# Side-chain recognition between a minibinder and a bacterial monooxygenase

The target was an antibiotic biosynthesis monooxygenase from Alphaproteobacteria, and its partner was a helical minibinder of 84 residues.

Target sequence: MCRQWRGWTDPQSAEEYERIVRTEVIPEIEALSLPGFRHIDLMRRDRGDEVEFQTLMWFDSLDAIIAFTGDDYAVSHVPPAAQAVLKRYDARAVHYEVIDRRGQGR

Starting binder: SEEEEREIDKFVRKHGRLALFDVYIFLRDGELSPEERERIRKYIERAREANRRGDREAYRRIMRELIRKLPKVARYLYELFRKQ

This is the structural model for those sequences.
């Protein structure tokens, strides 16, 4: 299972958002020691007038996602410090079942 | 009260382990005495240890105790999740 979420900043706020997420948010998510949580990817895409950030969280199952976020598992949860620097963000995360995964020999 | 215990139990069951993440944010950013900070830090560590061993019922029990005994934490969590 993959949980996808996106947030956007003005260019001047991008570094502060990235600092908050990389040094404060992600380490504390990892510290939760969630059963069935595998991996998190943090990505950015600069678009000139704004910066798009995306997280992909990889879980063993939907039950693992529910254990993380509760029964209404699609509702996003954005810490106040991140809200202060975000221009906008996904109110609901999008969830994908992984139906095929192909390695390239690495 | 009995009603309060039922509401605490509902809250802990509803919000999963994200509630623990928010307790940490409150520990870091909240207006807390050194004694309050130490109490909260100990609850966080106990809850993390329960998660490490996969003990869902221990996690829920620790969070209920935290919310019941530390009104500042309870107030912070209820306001945060009420606002979405």
């Amino acid at each position: 299972m993959c949980r996808q979420w996106r947030g956007w900043t003005d260019p001047q706020s991008a570094e502060e958002y990235e600092r908050i997420v990389r040094t404060e948010v992600i380490p504390e998510i990892e510290a939760l020691s969630l059963p069935g949580f595998r991996h998190i990817d943090l990505m950015r895409r600069d678009r000139g007038d704004e910066v798009e950030f995306q997280t992909l969280m990889w879980f063993d199952s939907l039950d693992a996602i529910i254990a993380f976020t509760g029964d209404d598992y699609a509702v996003s949860h954005v810490p106040p410090a991140a809200q202060a620097v975000l221009k906008r963000y996904d109110a609901r995360a999008v969830h994908y079942e992984v139906i095929d995964r192909r390695g390239q020999g690495r | 009260s009995e009603e309060e215990e039922r509401e605490i139990d509902k809250f802990v069951r509803k919000h999963g382990r994200l509630a623990l993440f928010d307790v940490y944010i409150f520990l870091r950013d909240g207006e807390l005495s050194p004694e309050e900070r130490e109490r909260i830090r100990k609850y966080i560590e106990r809850a993390r240890e329960a998660n490490r061993r996969g003990d869902r019922e221990a996690y829920r029990r620790i969070m209920r105790e935290l919310i019941r005994k530390l009104p500042k934490v309870a107030r912070y969590l209820y306001e945060l999740f009420r606002k979405q």

The site on the target included a helical stretch bearing acidic Glu24 and Glu28 beside nonpolar Val25, Ile29, Ala31 and Leu32. It continued across the loop from Ser33 to Pro35, the helix end around Phe68, and a loop carrying His77 and Pro79.

All structures and effects on binding described here were computed, and none was tested by experiment. Each mutant was built from the best design so far, and its substitutions were carried forward only where stated.

## 1. R28A and R52E

Binder Arg28 formed a salt bridge with target Glu24, while binder Arg52 lay against target Ser33. Together, R28A and R52E were predicted to be highly unfavorable for binding. No reliable complex emerged. Removing two positive charges and adding a negative one may have suited the acidic site poorly, but the two effects could not be separated.

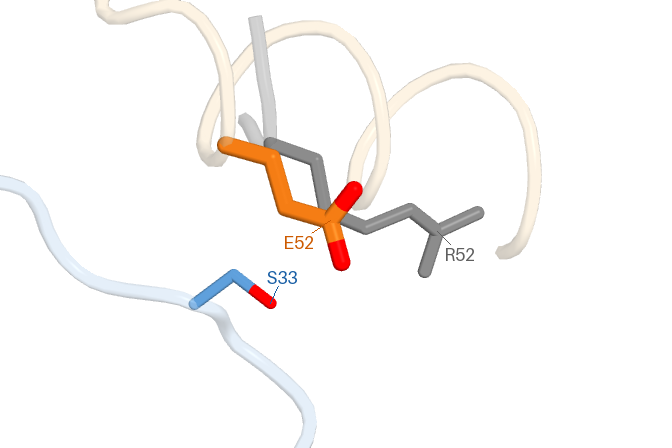
R52E beside target Ser33, with the old side chain in gray, the new one in orange and the target in blue. Each close-up shows one of several predicted models, with close polar atoms joined by dashes; the text follows the consensus of the predictions, so the two can differ.

## 2. H15R

His15, in the binder's first helix, only grazed target Phe68, Thr69 and Gly70. Once H15R was made, the predicted interaction with the target was undermined. The binder could not be placed with confidence, and the faint original contacts offered little explanation.

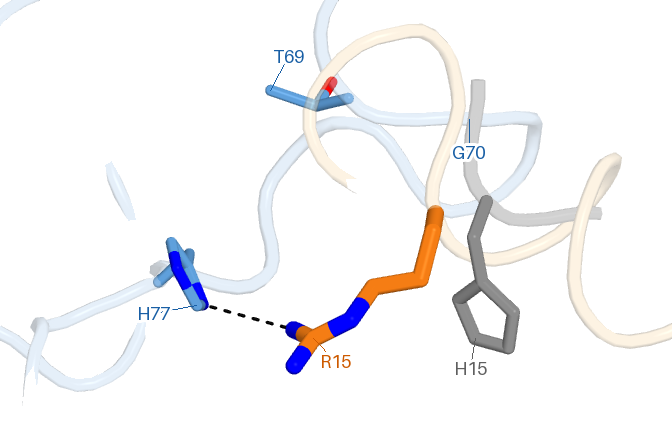
H15R with target Thr69, Gly70 and His77.

## 3. L18T

Leu18, in the binder's second helix, nestled against target Phe68, Thr69 and His77 and shared a main-chain hydrogen bond with that phenylalanine. Engineered into the best design so far, L18T greatly loosened predicted binding. The model gave no dependable binding mode. Threonine, shorter, more polar and less suited to a helix, probably could not fill the space that leucine had occupied.

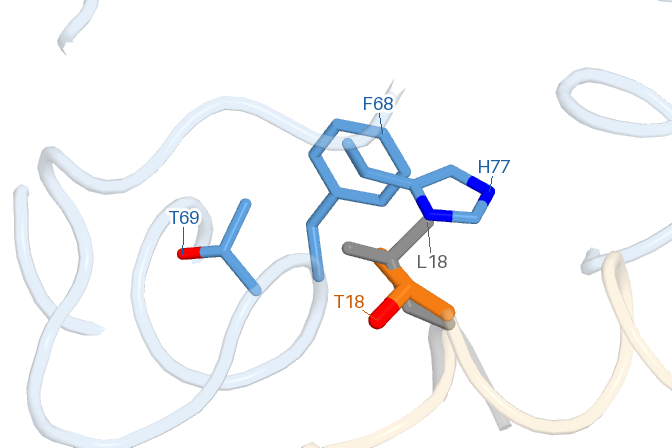
L18T with target Phe68, Thr69 and His77.

## 4. R17A

Binder Arg17 touched target Leu34, and its backbone was hydrogen-bonded to those of target Ala67 and Phe68. The R17A mutant, set against the best design so far, was predicted to be a much stronger binder, and the substitution was carried forward.

Alanine kept both backbone bonds and fitted against target Leu32, Leu34 and Phe68. Elsewhere, binder Arg52 gained a backbone bond to target Ser33 and binder Arg56 a salt bridge to target Asp63, although a few other contacts lapsed. Where two main chains approached so closely, a methyl group probably suited the nonpolar surroundings better than a long, charged chain.

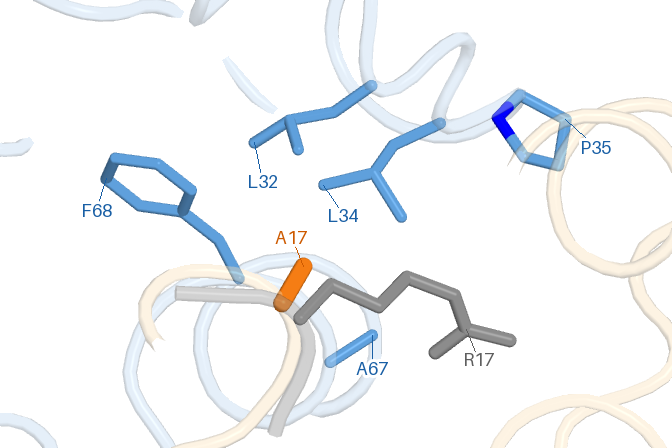
R17A with target Leu32, Leu34, Pro35, Ala67 and Phe68.

## 5. G16V and Y24H

Gly16, in a binder loop, skimmed the target from Ile66 to Gly70, and binder Tyr24 rested on target Glu28. The combination of G16V and Y24H was computed to be very unfavorable for binding. No trustworthy arrangement of the chains was found. Valine may have crowded or strained the loop, though histidine could also have contributed.

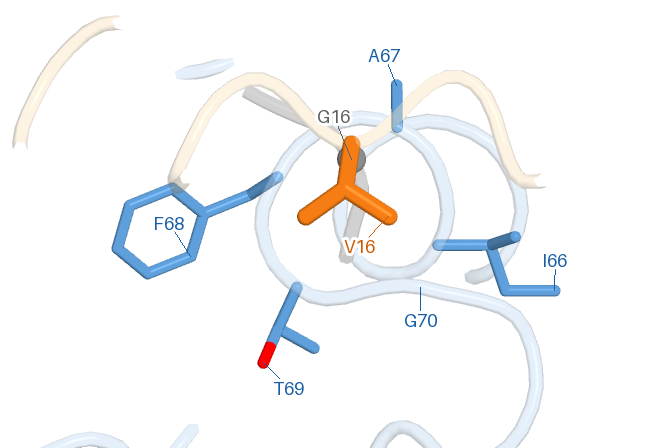
G16V with target residues Ile66 through Gly70.

## 6. A17L and R48K

Binder Ala17 sat among target Leu32, Leu34 and Phe68. Arg48, in the binder's third helix, formed a salt bridge with target Glu28 and both touched target Ala31 and hydrogen-bonded to its backbone. Once A17L and R48K were made, the modeled interaction was severely undermined. The binder's placement became uncertain. Leucine may have been too bulky for position 17, but the pair did not isolate that effect.

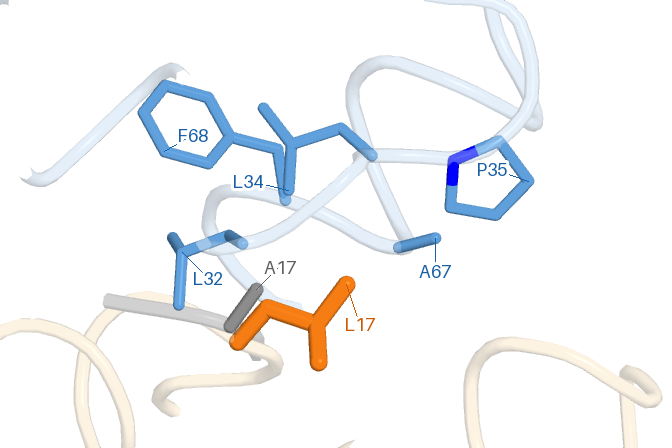
A17L with target Leu32, Leu34, Pro35, Ala67 and Phe68.

## 7. N51M and R56L

Binder Asn51 hydrogen-bonded to the backbone of target Leu32 and touched target Leu34, while binder Arg56 paired with target Asp63 and lay on target Ala67. Introduced together, N51M and R56L loosened predicted binding. The new side chains kept the nonpolar contacts but lost both polar ones, and binder Ala17 lost its packing with target Leu34 and Phe68. Methionine's inability to replace the amide's hydrogen bond was one plausible cause.

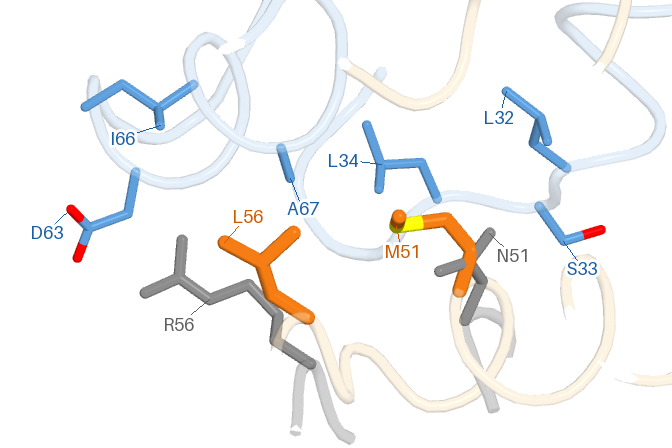
N51M and R56L with target Leu32, Ser33, Leu34, Asp63, Ile66 and Ala67.

## 8. R48K

Here R48K was made alone, replacing the binder arginine that engaged target Glu28 and Ala31. Set against the best design so far, the mutant was a much weaker binder in the prediction. Lysine still touched target Ala31 but made neither the salt bridge nor the hydrogen bond. Its shorter chain and single amino group apparently could not reach the target backbone as the broad guanidinium had, so positive charge alone seemed insufficient.

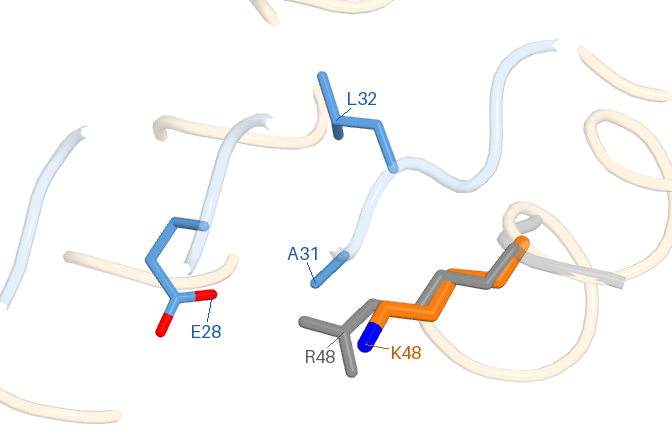
R48K with target Glu28, Ala31 and Leu32.

## 9. K14Y and F81T

Binder Lys14 brushed the target from Thr69 to Asp72, and Phe81, in the binder's fifth helix, leaned on target His77. Jointly, K14Y and F81T were predicted to be strongly unfavorable for binding. The tyrosine remained marginal, and the threonine made no lasting contact. Loss of the aromatic cover over target His77 was a likely cost, although a penalty for replacing the lysine could not be excluded.

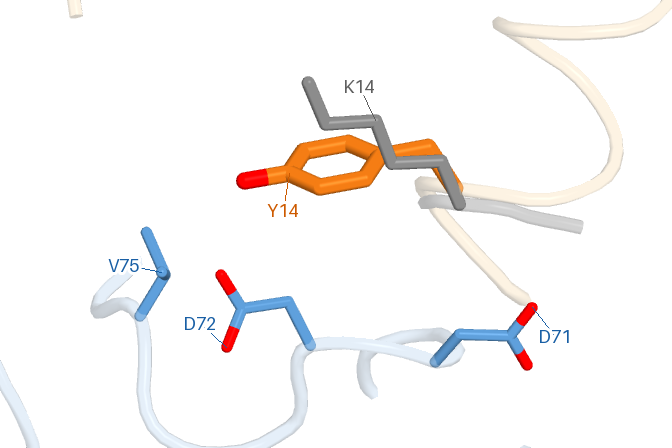
K14Y with target Asp71, Asp72 and Val75.

## 10. L20F

Binder Leu20 met target Leu32 in a simple aliphatic contact. Once L20F was made, the computed interaction was greatly weakened. Phenylalanine found no stable contact, and packing was also lost between binder Ala17 and target Phe68 and between binder Phe21 and target Ile29. The larger ring probably disturbed the seating of the second helix.

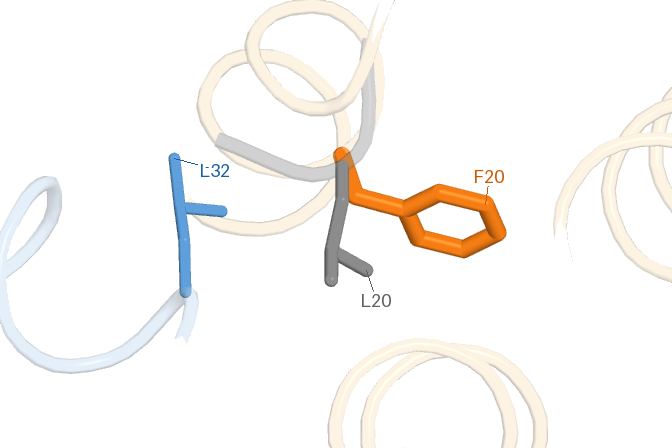
L20F with target Leu32.

## 11. Y24I and R56G

Binder Tyr24 lay on target Glu28, and binder Arg56 engaged target Asp63 and Ala67. Engineered into the best design so far, Y24I and R56G tightened predicted binding, and both were carried forward with R17A.

Isoleucine kept the contact with target Glu28, whereas glycine made no steady contact. Binder Phe21 regained an earlier contact with target Leu32, and the salt bridge to target Glu28 passed from binder Arg48 to binder Arg28. The compact isoleucine may have let the helix settle better, although neither substitution could be credited alone. The bridge to target Asp63 appeared dispensable.

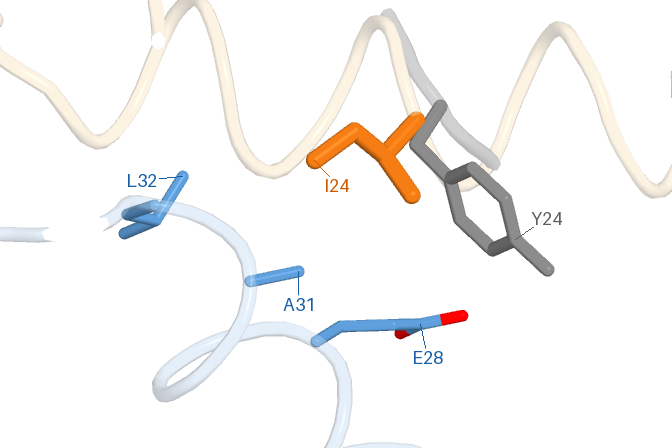
Y24I with target Glu28, Ala31 and Leu32.

## 12. R28D

Binder Arg28 now formed salt bridges with both target Glu24 and Glu28. The R28D mutant was predicted to be roughly as good a binder as the best design so far, and was not retained. Aspartate lost both bridges and put a like charge near target Glu28, so the contacts did not explain the result. Exposed ion pairs often contribute little because water competes for the charges, which may have applied here.

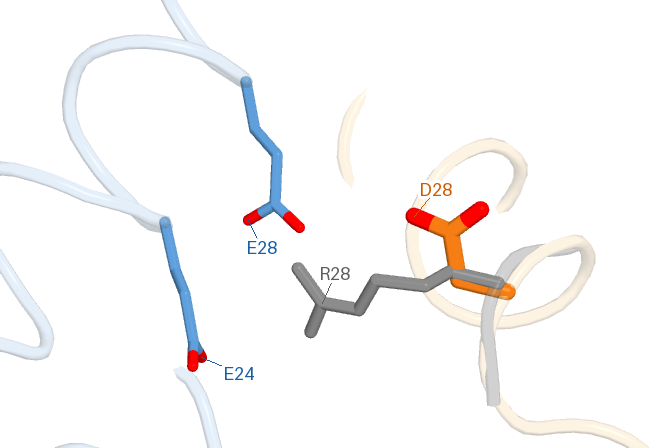
R28D with target Glu24 and Glu28.

## 13. L18Y and R48K

Binder Leu18 contacted target Phe68, Thr69 and His77, and binder Arg48 still bonded to the backbone of target Ala31. Pairing L18Y with R48K was unfavorable for modeled binding. Tyrosine kept leucine's partners, but lysine lost the hydrogen bond, and binder Asp22 and Leu80 no longer packed against target His77. Since R48K had been harmful alone in an earlier background, the decline could not safely be assigned to the tyrosine.

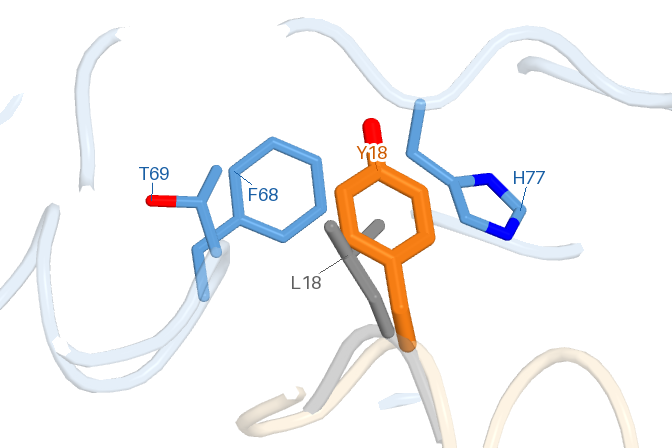
L18Y with target Phe68, Thr69 and His77.

## 14. F21K

Binder Phe21 spanned the site, touching target Val25, Glu28, Ile29, Leu32, His77 and Pro79. Once F21K was made, the predicted interaction was undermined. Lysine reached only target Glu28 and Leu32 and formed no salt bridge. A slender, charged chain was probably a poor replacement for a ring in this largely nonpolar hollow.

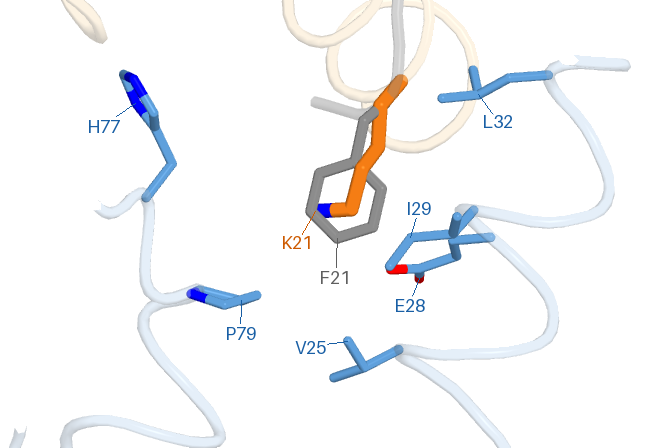
F21K with target Val25, Glu28, Ile29, Leu32, His77 and Pro79.

## 15. D22Y

Binder Asp22 lay against target His77 and hydrogen-bonded to it. Built into the best design so far, D22Y roughly preserved predicted binding and was not carried forward. Tyrosine met target Pro79 instead, and binder Phe21 lost touch with target His77. The new ring contact may have offset these losses.

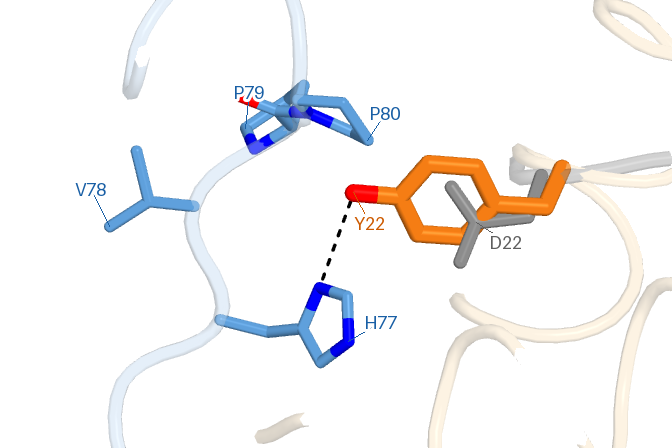
D22Y with target His77, Val78, Pro79 and Pro80.

## 16. K14L and R28L

Binder Lys14 lay at the fringe, near target Asp71 and Asp72, while binder Arg28 paired with target Glu24 and Glu28. The mutant bearing K14L and R28L, set against the best design so far, was expected to be a far weaker binder. Both leucines made only glancing contact. The lost salt bridges were an inadequate explanation, since R28D had been tolerated. The lysine may have mattered through longer-range attraction or the binder's own fold.

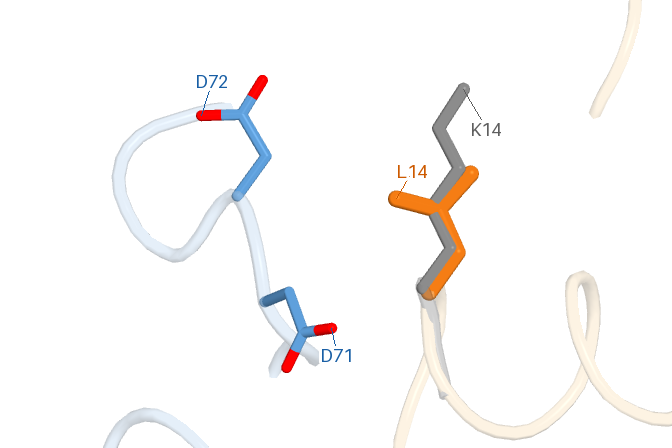
K14L with target Asp71 and Asp72.

## 17. R48Q and L80V

Binder Arg48 touched target Ala31 and bonded to its backbone, and binder Leu80 rested on target His77 and Pro80. Together, R48Q and L80V were predicted to be favorable for binding, and both were carried forward.

Glutamine kept the hydrogen bond that lysine had lost, while valine only grazed target His77. Binder Ile24 gained contact with target Ala31, as did binder Ile25 with target Glu28. The pattern suggested that position 48 needed a well-placed hydrogen-bond donor more than a charge, though the gain could not be divided between the substitutions.

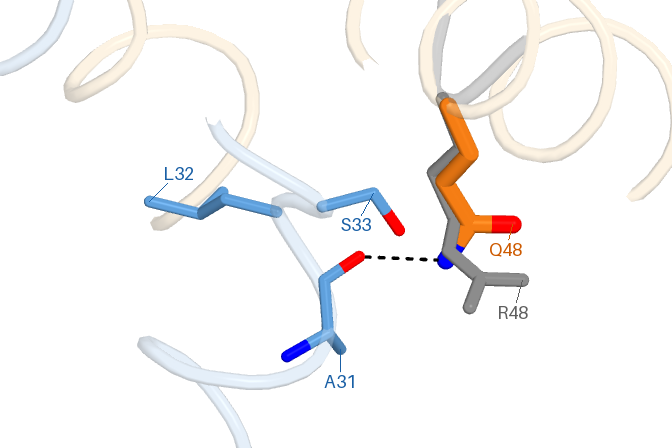
R48Q with target Ala31, Leu32 and Ser33.

## 18. A19L and K72E

Neither Ala19 nor Lys72 of the binder had a persistent contact with the target. Once A19L and K72E were made, the predicted interaction remained about as in the best design so far, and the pair was not kept. Neither new side chain engaged the target, which probably explained the tolerance. Hydrogen bonds appeared between binder Arg13 and target Asp71 and between binder Gln84 and target His77, without evident benefit.

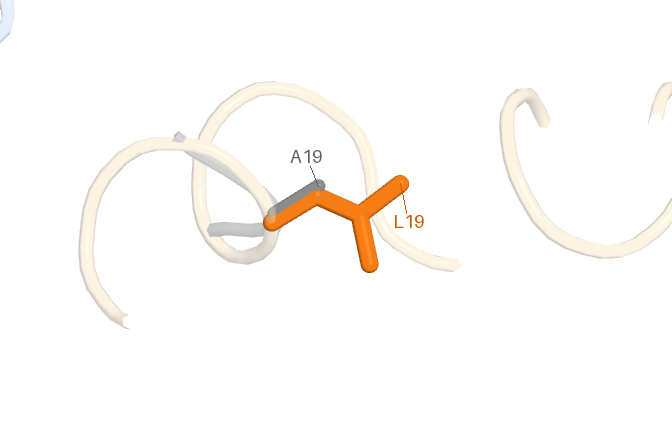
A19L, with no target residue near enough to be drawn.

## The resulting design

The best design overall was mutant 17, which carried R17A, Y24I, R48Q, R56G and L80V. It was predicted to bind far better than the starting design, and its interface was modeled with confidence.

Final binder: SEEEEREIDKFVRKHGALALFDVIIFLRDGELSPEERERIRKYIERAQEANRRGDGEAYRRIMRELIRKLPKVARYLYEVFRKQ

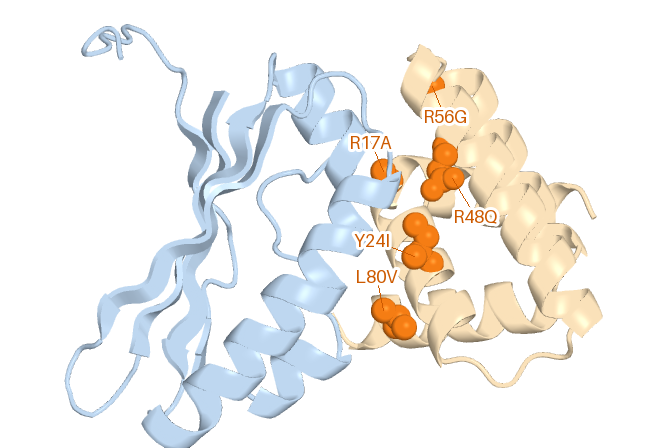
The whole final complex, with the target in pale blue, the binder in pale orange and the side chains that differ from the start as orange spheres.

## What the predictions favored

The binder's second helix carried the interface. The predictions favored a small residue, alanine, at position 17, where the backbone bonded to target Ala67 and Phe68. They favored leucine at binder positions 18 and 20, against target Phe68 and Leu32 respectively, and phenylalanine at 21, between the target's helix and its His77 loop. Binder Ile24 and Ile25 extended this surface over target Glu28.

Around that core, the best design placed amides at binder positions 48 and 51 to bond with the backbone of target Ala31 and Leu32. It also set binder Arg52 against target Ser33 and binder Phe81 against target His77, although the support for these choices came mostly from paired substitutions. Binder positions 22 and 28 each tolerated a very different side chain, and position 56 needed no contact.

The predictions argued against arginine at binder positions 15 and 17, threonine at 18, phenylalanine at 20, and lysine at 21 or 48. Less directly, they cautioned against replacing binder Lys14 or Gly16. Overall, despite the target's acidic residues, they favored closely fitted nonpolar side chains and hydrogen bonds to its backbone over salt bridges.